# Mutations in a minibinder directed at a peptidase M15A domain

The target was a peptidase M15A C-terminal domain-containing protein, of which the sequence used may represent a single domain. The binding site combined a loop rich in glycine and serine with neighbouring strands and loops bearing aromatic and charged side chains.

Target sequence: MKLTTNFSKEEFDSHDGAQMSNDILGNIKMVAQNLQVLRDYFGKPIKVNSGYRSPEHNAKVGGSPSSQHKLGKAADIVVSGETPERVLETIEQLIDTGQMQQGGLGLYDTFVHYDIRGTKARWDYSKNK

Starting binder, a helical protein of 67 residues: QTILEKLFQIEESGEFDIAGQKMFIKYAKENGYTKYYNKAKAYFKAKDYLSVYELFKEFVKYVKAQQ

Predicted starting complex, target first:
């Protein structure tokens, strides 16, 4: 199911195969629209490592009980040929100009967490540099 | 930004995951929070991630009260 030019619903599916509710799918459509802005900016493929997580799958993989992934409001992403730091900086810039929705941004060693919670949240799991 | 500052941001974010659990356990070990370390390590080894999360919230509250 195509959501945007470069993103399909299946890329965001919970890895346990749980079905998205209509509310979850609505949130995933908004996430995909925001990632499409980022995709157009870089002109490079974006891999979605994790999108929607069912409550059961989230618990199994050690996600927080309050995780935005449970609401279908988050994606963990890698932009081909770009560092997580540059991806995060770019999303910050696109948020600041109103081109992407405000939310959570988490820096990991190999990916960036982006979510559309509406309020600013920032965290960093990368090794000290 | 210090590890403790990162842990406070992680708690505020609501996105305490496996990476956060490992960071918490390592920090507790290295900074002499032995009871927190022993409990968190045991829960983590048992894959009782909810208990690690609840303990982490208690830890953050405890450390902030000391400041």
């Amino acid at each position: 199911m195509k959501l945007t030019t470069n993103f399909s619903k299946e890329e965001f599916d919970s890895h346990d195969g749980a079905q998205m509710s209509n509310d979850i799918l609505g949130n995933i459509k908004m996430v995909a629209q925001n990632l499409q802005v980022l995709r157009d900016y870089f002109g490079k493929p974006i891999k979605v490592n994790s999108g929607y997580r069912s409550p059961e799958h989230n618990a199994k993989v050690g996600g927080s009980p309050s995780s935005q992934h449970k609401l279908g409001k988050a994606a963990d992403i890698v932009v081909s040929g770009e560092t997580p730091e540059r991806v995060l900086e770019t999303i910050e810039q696109l948020i600041d100009t109103g081109q992407m929705q405000q939310g959570g941004l988490g820096l990991y060693d190999t990916f960036v967490h982006y979510d559309i919670r509406g309020t600013k949240a920032r965290w960093d799991y990368s090794k000290n540099k | 930004q210090t590890i403790l500052e990162k842990l406070f941001q992680i708690e505020e974010s609501g996105e305490f995951d496996i990476a956060g659990q490992k960071m918490f356990i390592k920090y507790a070990k290295e900074n002499g929070y032995t009871k927190y370390y022993n409990k968190a390590k045991a829960y983590f080894k048992a894959k009782d991630y909810l208990s690690v999360y609840e303990l982490f919230k208690e830890f953050v509250k405890y450390v902030k009260a000391q400041q």

All structures and changes in binding were computed, and none was checked by experiment. Each mutant was made from, and compared with, the best design up to that point, termed the incumbent.

In the starting model, binder helix 1 lay against target Trp123, Asp124 and Tyr125. The following binder loop reached target Ser64, Ser66, Ser67, Tyr108, His113 and Arg117. Helix 2 met target Gly62, Tyr108 and Tyr125, and helix 4 rested on target Gly62 and Pro65.

## The binder loop and its flanking helices

The predicted consequence of phenylalanine in place of binder Tyr27 was no appreciable difference in complex formation. Neither residue made a lasting contact with the target from this helix 2 position, suggesting that the hydroxyl group contributed little. The starting design remained the incumbent.

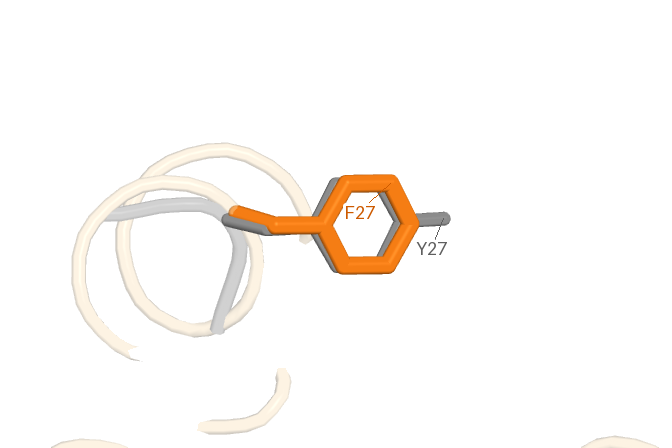
Phenylalanine (orange) in place of binder Tyr27 (gray), with no target residue, otherwise shown in blue, near enough to be drawn. Throughout, dashed lines are the polar contacts of just the one model drawn; the text goes by what most predictions agree on, which may be fewer bonds.

Phenylalanine in place of binder Glu15, together with leucine in place of Tyr53, was predicted to reduce affinity greatly. Glu15 had formed a salt bridge with target Arg117, hydrogen-bonded to Ser67 and the Gln68 backbone, and lain against His113 and Trp123. Binder Tyr53 had touched target Pro65. The mutant could not be placed reliably on the target, so its contacts were unknown. Loss of the carboxylate, whose polar bonds a phenyl ring cannot reproduce, was a plausible cause, although the two mutations were not separated.

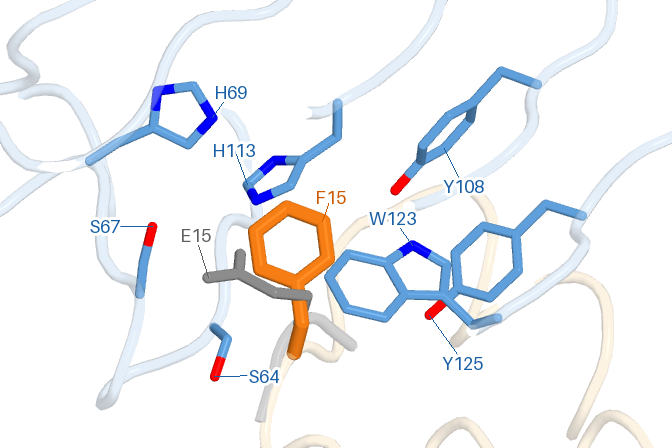
Phenylalanine in place of binder Glu15, with target Ser64, Ser67, His69, Tyr108, His113, Trp123 and Tyr125.

With glutamate in place of binder Ala19, modelled binding went down sharply. This helix 2 position still contacted target Tyr108 and Tyr125, but binder Ile10 parted from target Trp123, and hydrogen bonds were lost from binder Phe16 to target Ser64 and from binder Gln21 to target Gly62. A carboxylate is costly to remove from water, and placing one against two aromatic rings may have unsettled the wider interface.

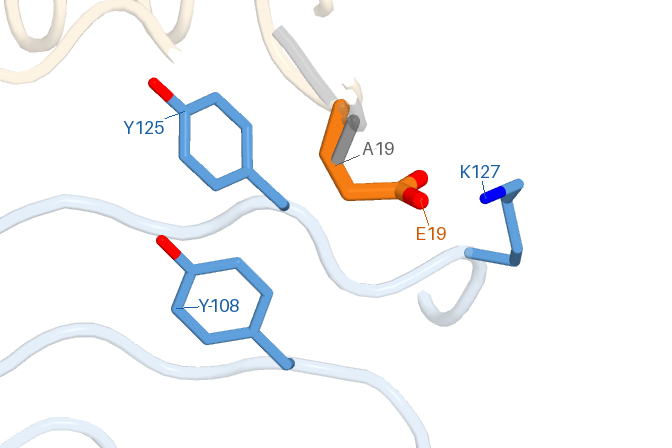
Glutamate in place of binder Ala19, with target Tyr108, Tyr125 and Lys127.

Relative to the incumbent, methionine in place of binder Ile10 and leucine in place of Asp17 greatly weakened the computed association. Ile10, in helix 1, had lain against target Trp123 and Tyr125. Asp17, in the loop, had hydrogen-bonded to target Tyr108 and touched both it and Tyr125. Leucine cannot form that side-chain bond, but no dependable model of the complex emerged, and the loss could not be assigned to either mutation.

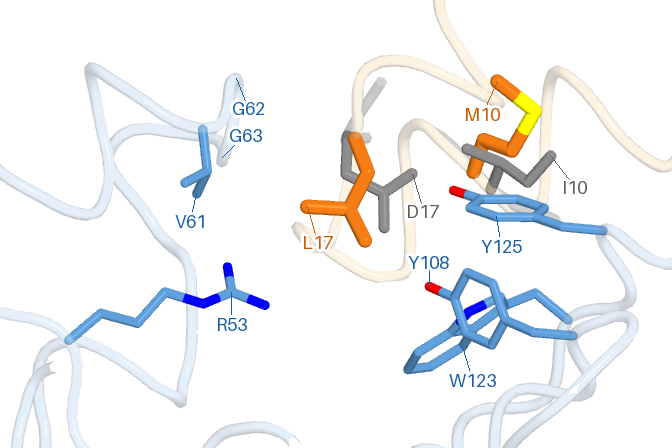
Methionine in place of binder Ile10 and leucine in place of Asp17, with target residues including Gly62, Gly63, Tyr108, Trp123 and Tyr125.

## Contacts around target Asp124, Tyr125 and Gly62

For arginine in place of binder Lys6, the predicted binding outlook was positive. Lysine had already formed a salt bridge from helix 1 to target Asp124. Arginine kept it, added hydrogen bonds to the backbone of target Asp124 and Ser126, and reached Lys129. Its guanidinium group can donate hydrogen bonds in several directions, which probably suited an acidic side chain flanked by accessible carbonyls. This mutant became the incumbent.

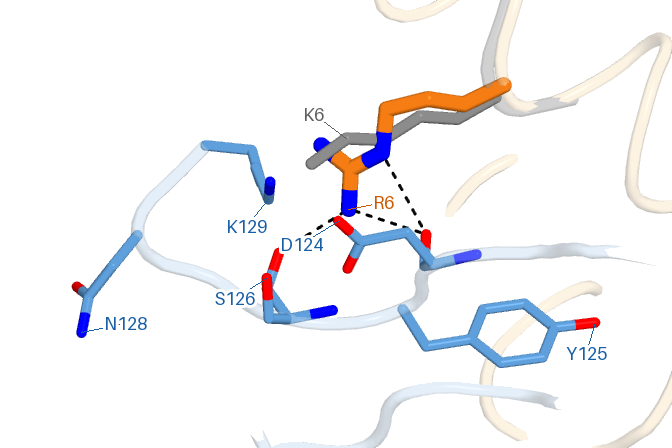
Arginine in place of binder Lys6, with target Asp124, Tyr125, Ser126, Asn128 and Lys129.

Within the Arg6 binder, histidine in place of Ala19 decreased the predicted affinity. Alanine had contacted only target Tyr125 in this incumbent, whereas histidine also reached Tyr108, and binder residues 16 to 18 gained contacts along target Gly62 to Ser64. However, binder Ile10 lost its contact with target Trp123, and binder Glu15 lost both its hydrogen bond and its packing with target Ser67. The larger ring seemed to have been accommodated at the expense of more useful interactions, and the mutant was set aside.

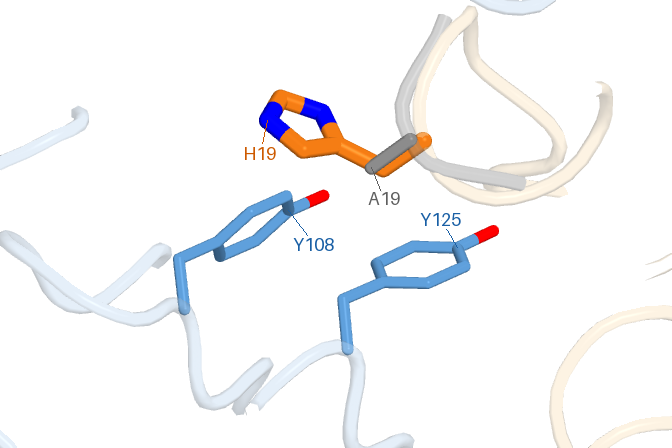
Histidine in place of binder Ala19, with target Tyr108 and Tyr125.

Leucine in place of binder Ile18 made essentially no difference to modelled complex formation. Isoleucine, at the start of helix 2, had touched target Gly62, and leucine touched Val61 as well. The added hydrophobic contact apparently offered little, and Ile18 was retained.

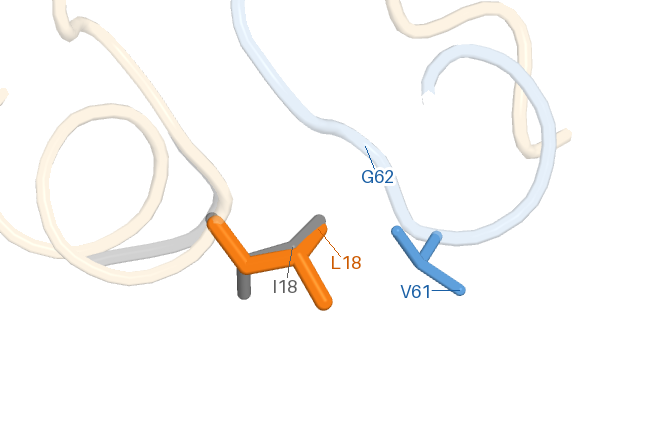
Leucine in place of binder Ile18, with target Val61 and Gly62.

## The surface around target Trp123 and the supporting binder helices

Methionine in place of binder Ser13, combined with tyrosine in place of Glu15, was predicted to reduce affinity severely. Ser13 had contacted target Trp123 and bonded through its own backbone to Arg117, whereas methionine touched only Ala121. Binder Tyr15 kept the contact with target Trp123 and the main-chain bond to Tyr125, but lost the Arg117 salt bridge and the interactions with Ser67, Gln68 and His113. Nearby contacts also shifted, and binder Ile10 left target Trp123. The result was consistent with a polar site poorly suited to bulky, uncharged residues, although each mutation's share was unresolved.

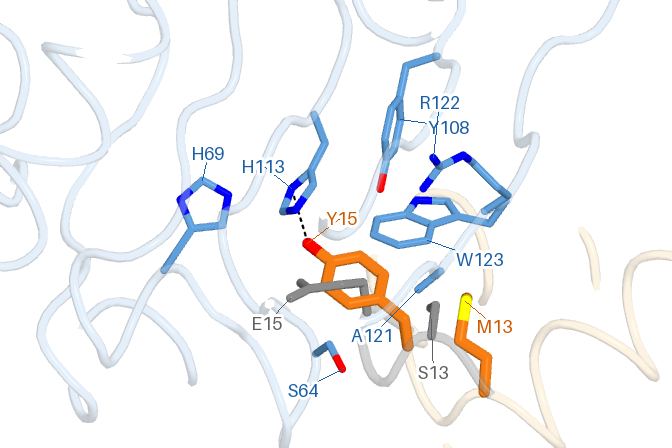
Methionine in place of binder Ser13 and tyrosine in place of Glu15, with target residues including His69, His113, Ala121 and Trp123.

With asparagine in place of binder Gln9, computed binding went up. Glutamine had only grazed target Arg122 and Trp123 from helix 1, while asparagine settled against Trp123. The shorter amide has less flexibility to lose on binding and may have fitted the indole surface more readily. Asn9 was carried forward with Arg6.

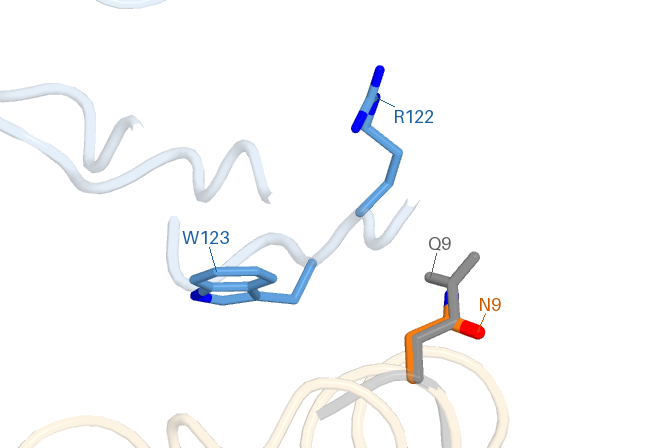
Asparagine in place of binder Gln9, with target Arg122 and Trp123.

Relative to this incumbent, serine in place of binder Ala42 did not appreciably alter the predicted association. Neither residue engaged the target steadily from helix 3, so the added hydroxyl had no evident partner there. The mutation was not kept.

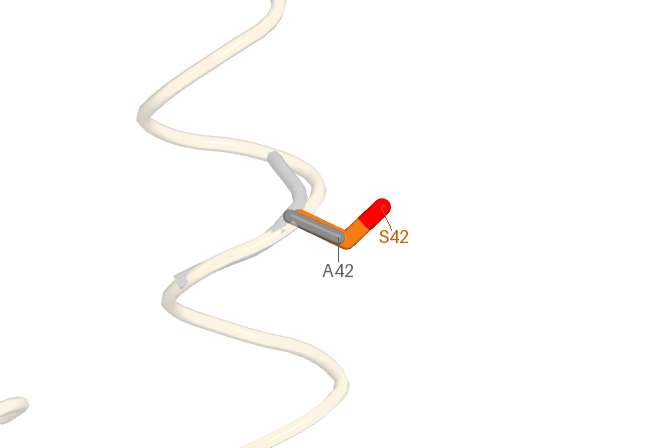
Serine in place of binder Ala42, with no target residue near enough to be drawn.

## The face against target Tyr108 and Trp123 to Ser126

For leucine in place of binder Gly20, the computed outlook for binding was strongly negative. Glycine, in helix 2, had scarcely reached target Tyr125. Leucine pressed against that ring, and helix 4 gained contacts with target Ser64 and Pro65. Yet Tyr125 lost its contact with binder Ile10 and its hydrogen bond to the Glu15 backbone, and binder Arg6 no longer packed against target Asp124. The absence of a side chain at position 20 had probably left room for Tyr125 to meet its other partners.

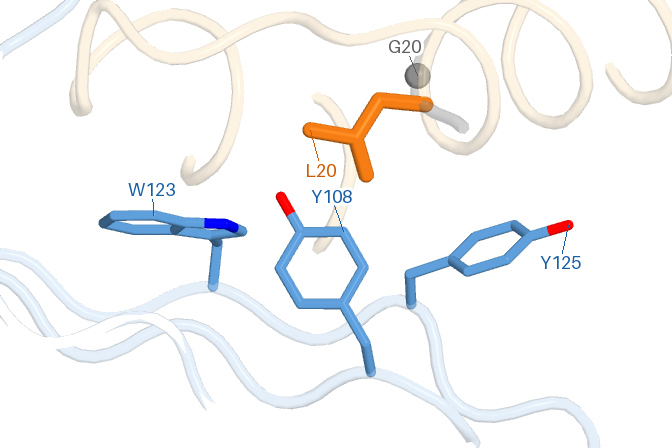
Leucine in place of binder Gly20, with target Tyr108, Trp123 and Tyr125.

Within the binder, valine in place of Ile10 together with histidine in place of Ala19 increased the predicted affinity. Both positions kept their target partners, Trp123 and Tyr125 for residue 10, and Tyr108 and Tyr125 for residue 19. Binder Ile18 exchanged its packing against target Gly62 for a hydrogen bond between the two backbones.

Histidine had been unfavourable earlier, when Ile10 lost Trp123, so the smaller valine may have allowed both positions to fit at once. Asn9 had also been acquired in the meantime, however, and valine was never tested alone. Both mutations passed into the new incumbent.

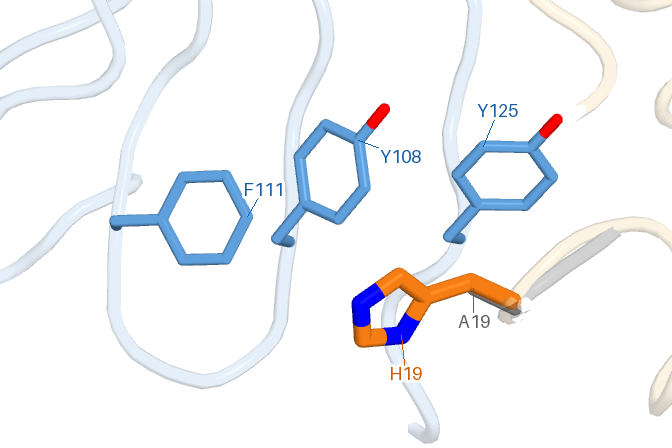
Histidine in place of binder Ala19, with target Tyr108, Phe111 and Tyr125.

The modelled consequence of alanine in place of binder Arg6 and isoleucine in place of Val10 was a large loss in complex formation. Alanine only brushed target Asp124 and Lys129, giving up the salt bridge and the hydrogen bonds to the Asp124 and Ser126 backbone. Isoleucine kept valine's partners. Elsewhere, binder Ile3 reached target Lys129, and binder Asp17 stopped packing against target Tyr108. Removal of the arginine was the more visible explanation, but a poor match between Ile10 and His19 could also have contributed.

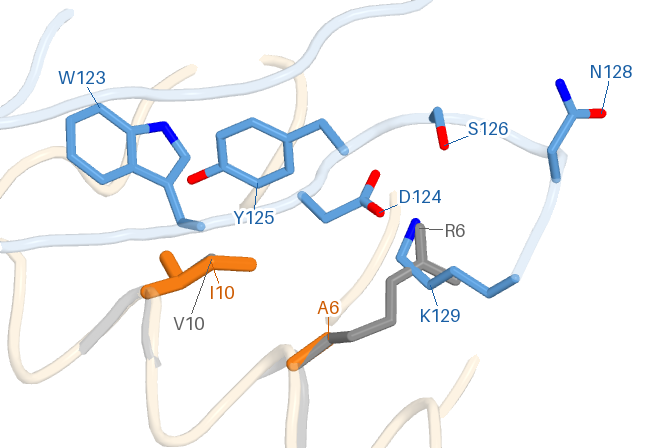
Alanine in place of binder Arg6 and isoleucine in place of Val10, with target Trp123 to Ser126, Asn128 and Lys129.

## The target's glycine- and serine-rich loop and the adjoining polar site

Valine in place of binder Ile18, with leucine in place of Tyr53, was predicted to preserve affinity. Valine rested against target Gly62, where isoleucine had made a backbone hydrogen bond. Leucine maintained the helix 4 contact with target Pro65, which binder Leu50 now also touched. An aliphatic side chain thus seemed adequate at position 53, pointing to Phe15 as the likelier liability in the earlier mutant containing Leu53. The incumbent was unchanged.

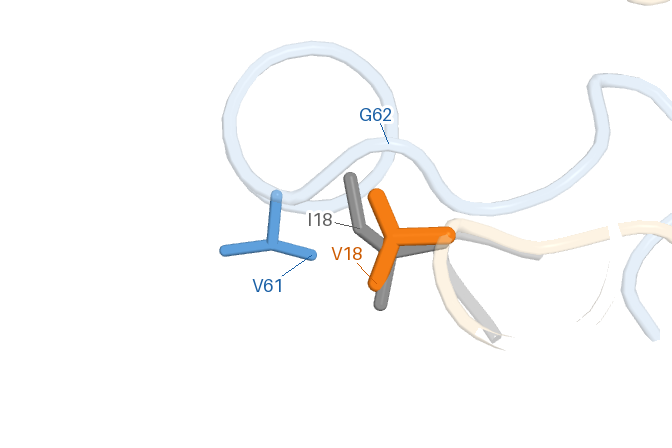
Valine in place of binder Ile18, with target Val61 and Gly62.

With alanine in place of binder Ser13 and aspartate in place of Glu15, expected binding went down. Alanine reproduced serine's contacts with target Arg117 and Trp123. Aspartate kept the Arg117 salt bridge, the Trp123 contact and the main-chain bond to Tyr125, and like glutamate it lay near the negative charge of target Asp115. It no longer reached Ser67, Gln68 or His113. This suggested that length mattered as well as charge at position 15, although that mutation was not isolated.

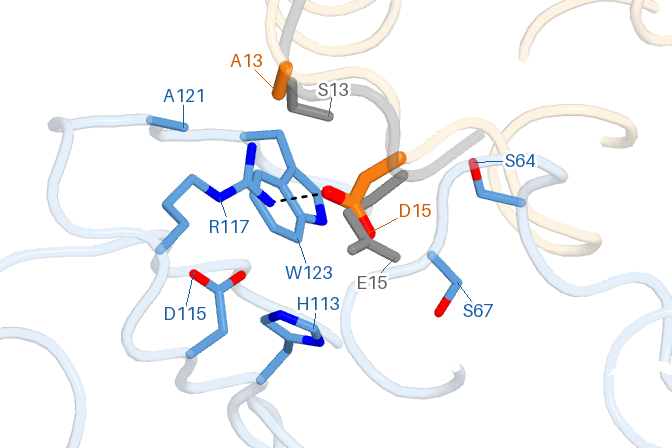
Alanine in place of binder Ser13 and aspartate in place of Glu15, with target residues including Ser67, His113, Asp115, Arg117 and Trp123.

Relative to the incumbent, glutamine in place of binder Ser13 and isoleucine in place of Asp17 greatly weakened the predicted association. Ser13 had engaged target Arg117 and Trp123, and Asp17 had hydrogen-bonded to target Tyr108. The mutant's position on the target was too uncertain for new contacts to be assigned. Crowding at position 13, loss of the polar group at position 17, or both could have been responsible.

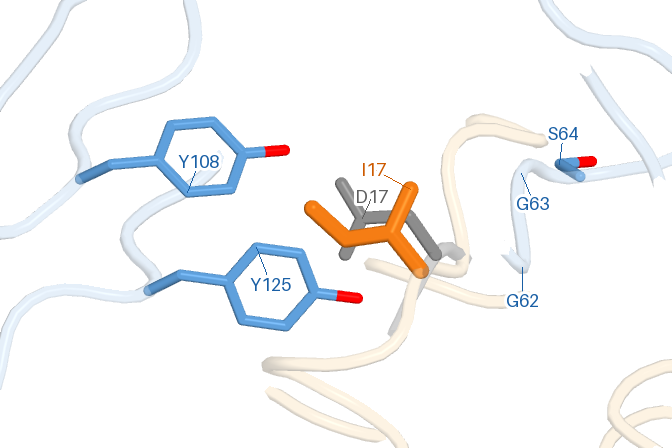
Isoleucine in place of binder Asp17, with target Gly62, Gly63, Ser64, Tyr108 and Tyr125.

## The whole interface

The best design carried arginine in place of Lys6, asparagine in place of Gln9, valine in place of Ile10 and histidine in place of Ala19. It was predicted to bind far better than the starting design, and its interface was modelled with confidence.

Final sequence: QTILERLFNVEESGEFDIHGQKMFIKYAKENGYTKYYNKAKAYFKAKDYLSVYELFKEFVKYVKAQQ

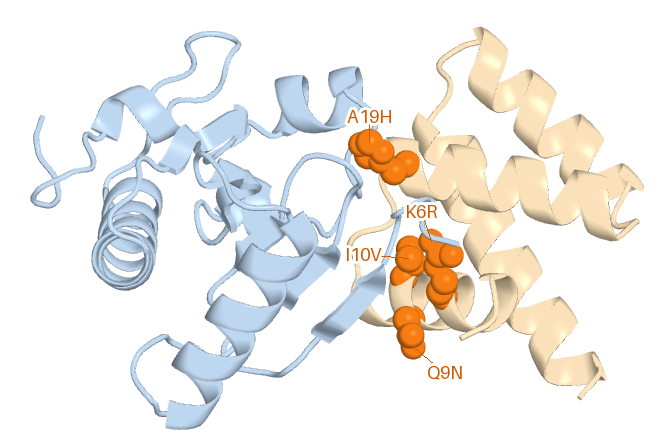
The final complex, with the target in pale blue, the binder in pale orange and the side chains that differ from the start as orange spheres.

On binder helix 1, the predictions favoured arginine at position 6, engaging target Asp124 and the nearby backbone, and a compact asparagine at position 9 against target Trp123. Valine at position 10 and histidine at position 19 were favoured as a pair against the aromatic surface of target Tyr108, Trp123 and Tyr125. In and beside the binder loop, the preferred residues were a small one at position 13, a glutamate at 15 long enough to bridge target Arg117 and Ser67, and an aspartate at 17 bonded to target Tyr108, although these three preferences rested on double mutants.

Binder positions 18 and 53 tolerated the hydrophobic alternatives tried, and conservative mutations at 27 and 42, away from the target, brought no benefit. The predictions argued against glutamate at position 19, a bulky replacement for Gly20, and combinations that truncated Arg6 or put large or hydrophobic residues at 13, 15 or 17. Added contacts were generally a poor exchange when they displaced existing ones at target Trp123 and Tyr125.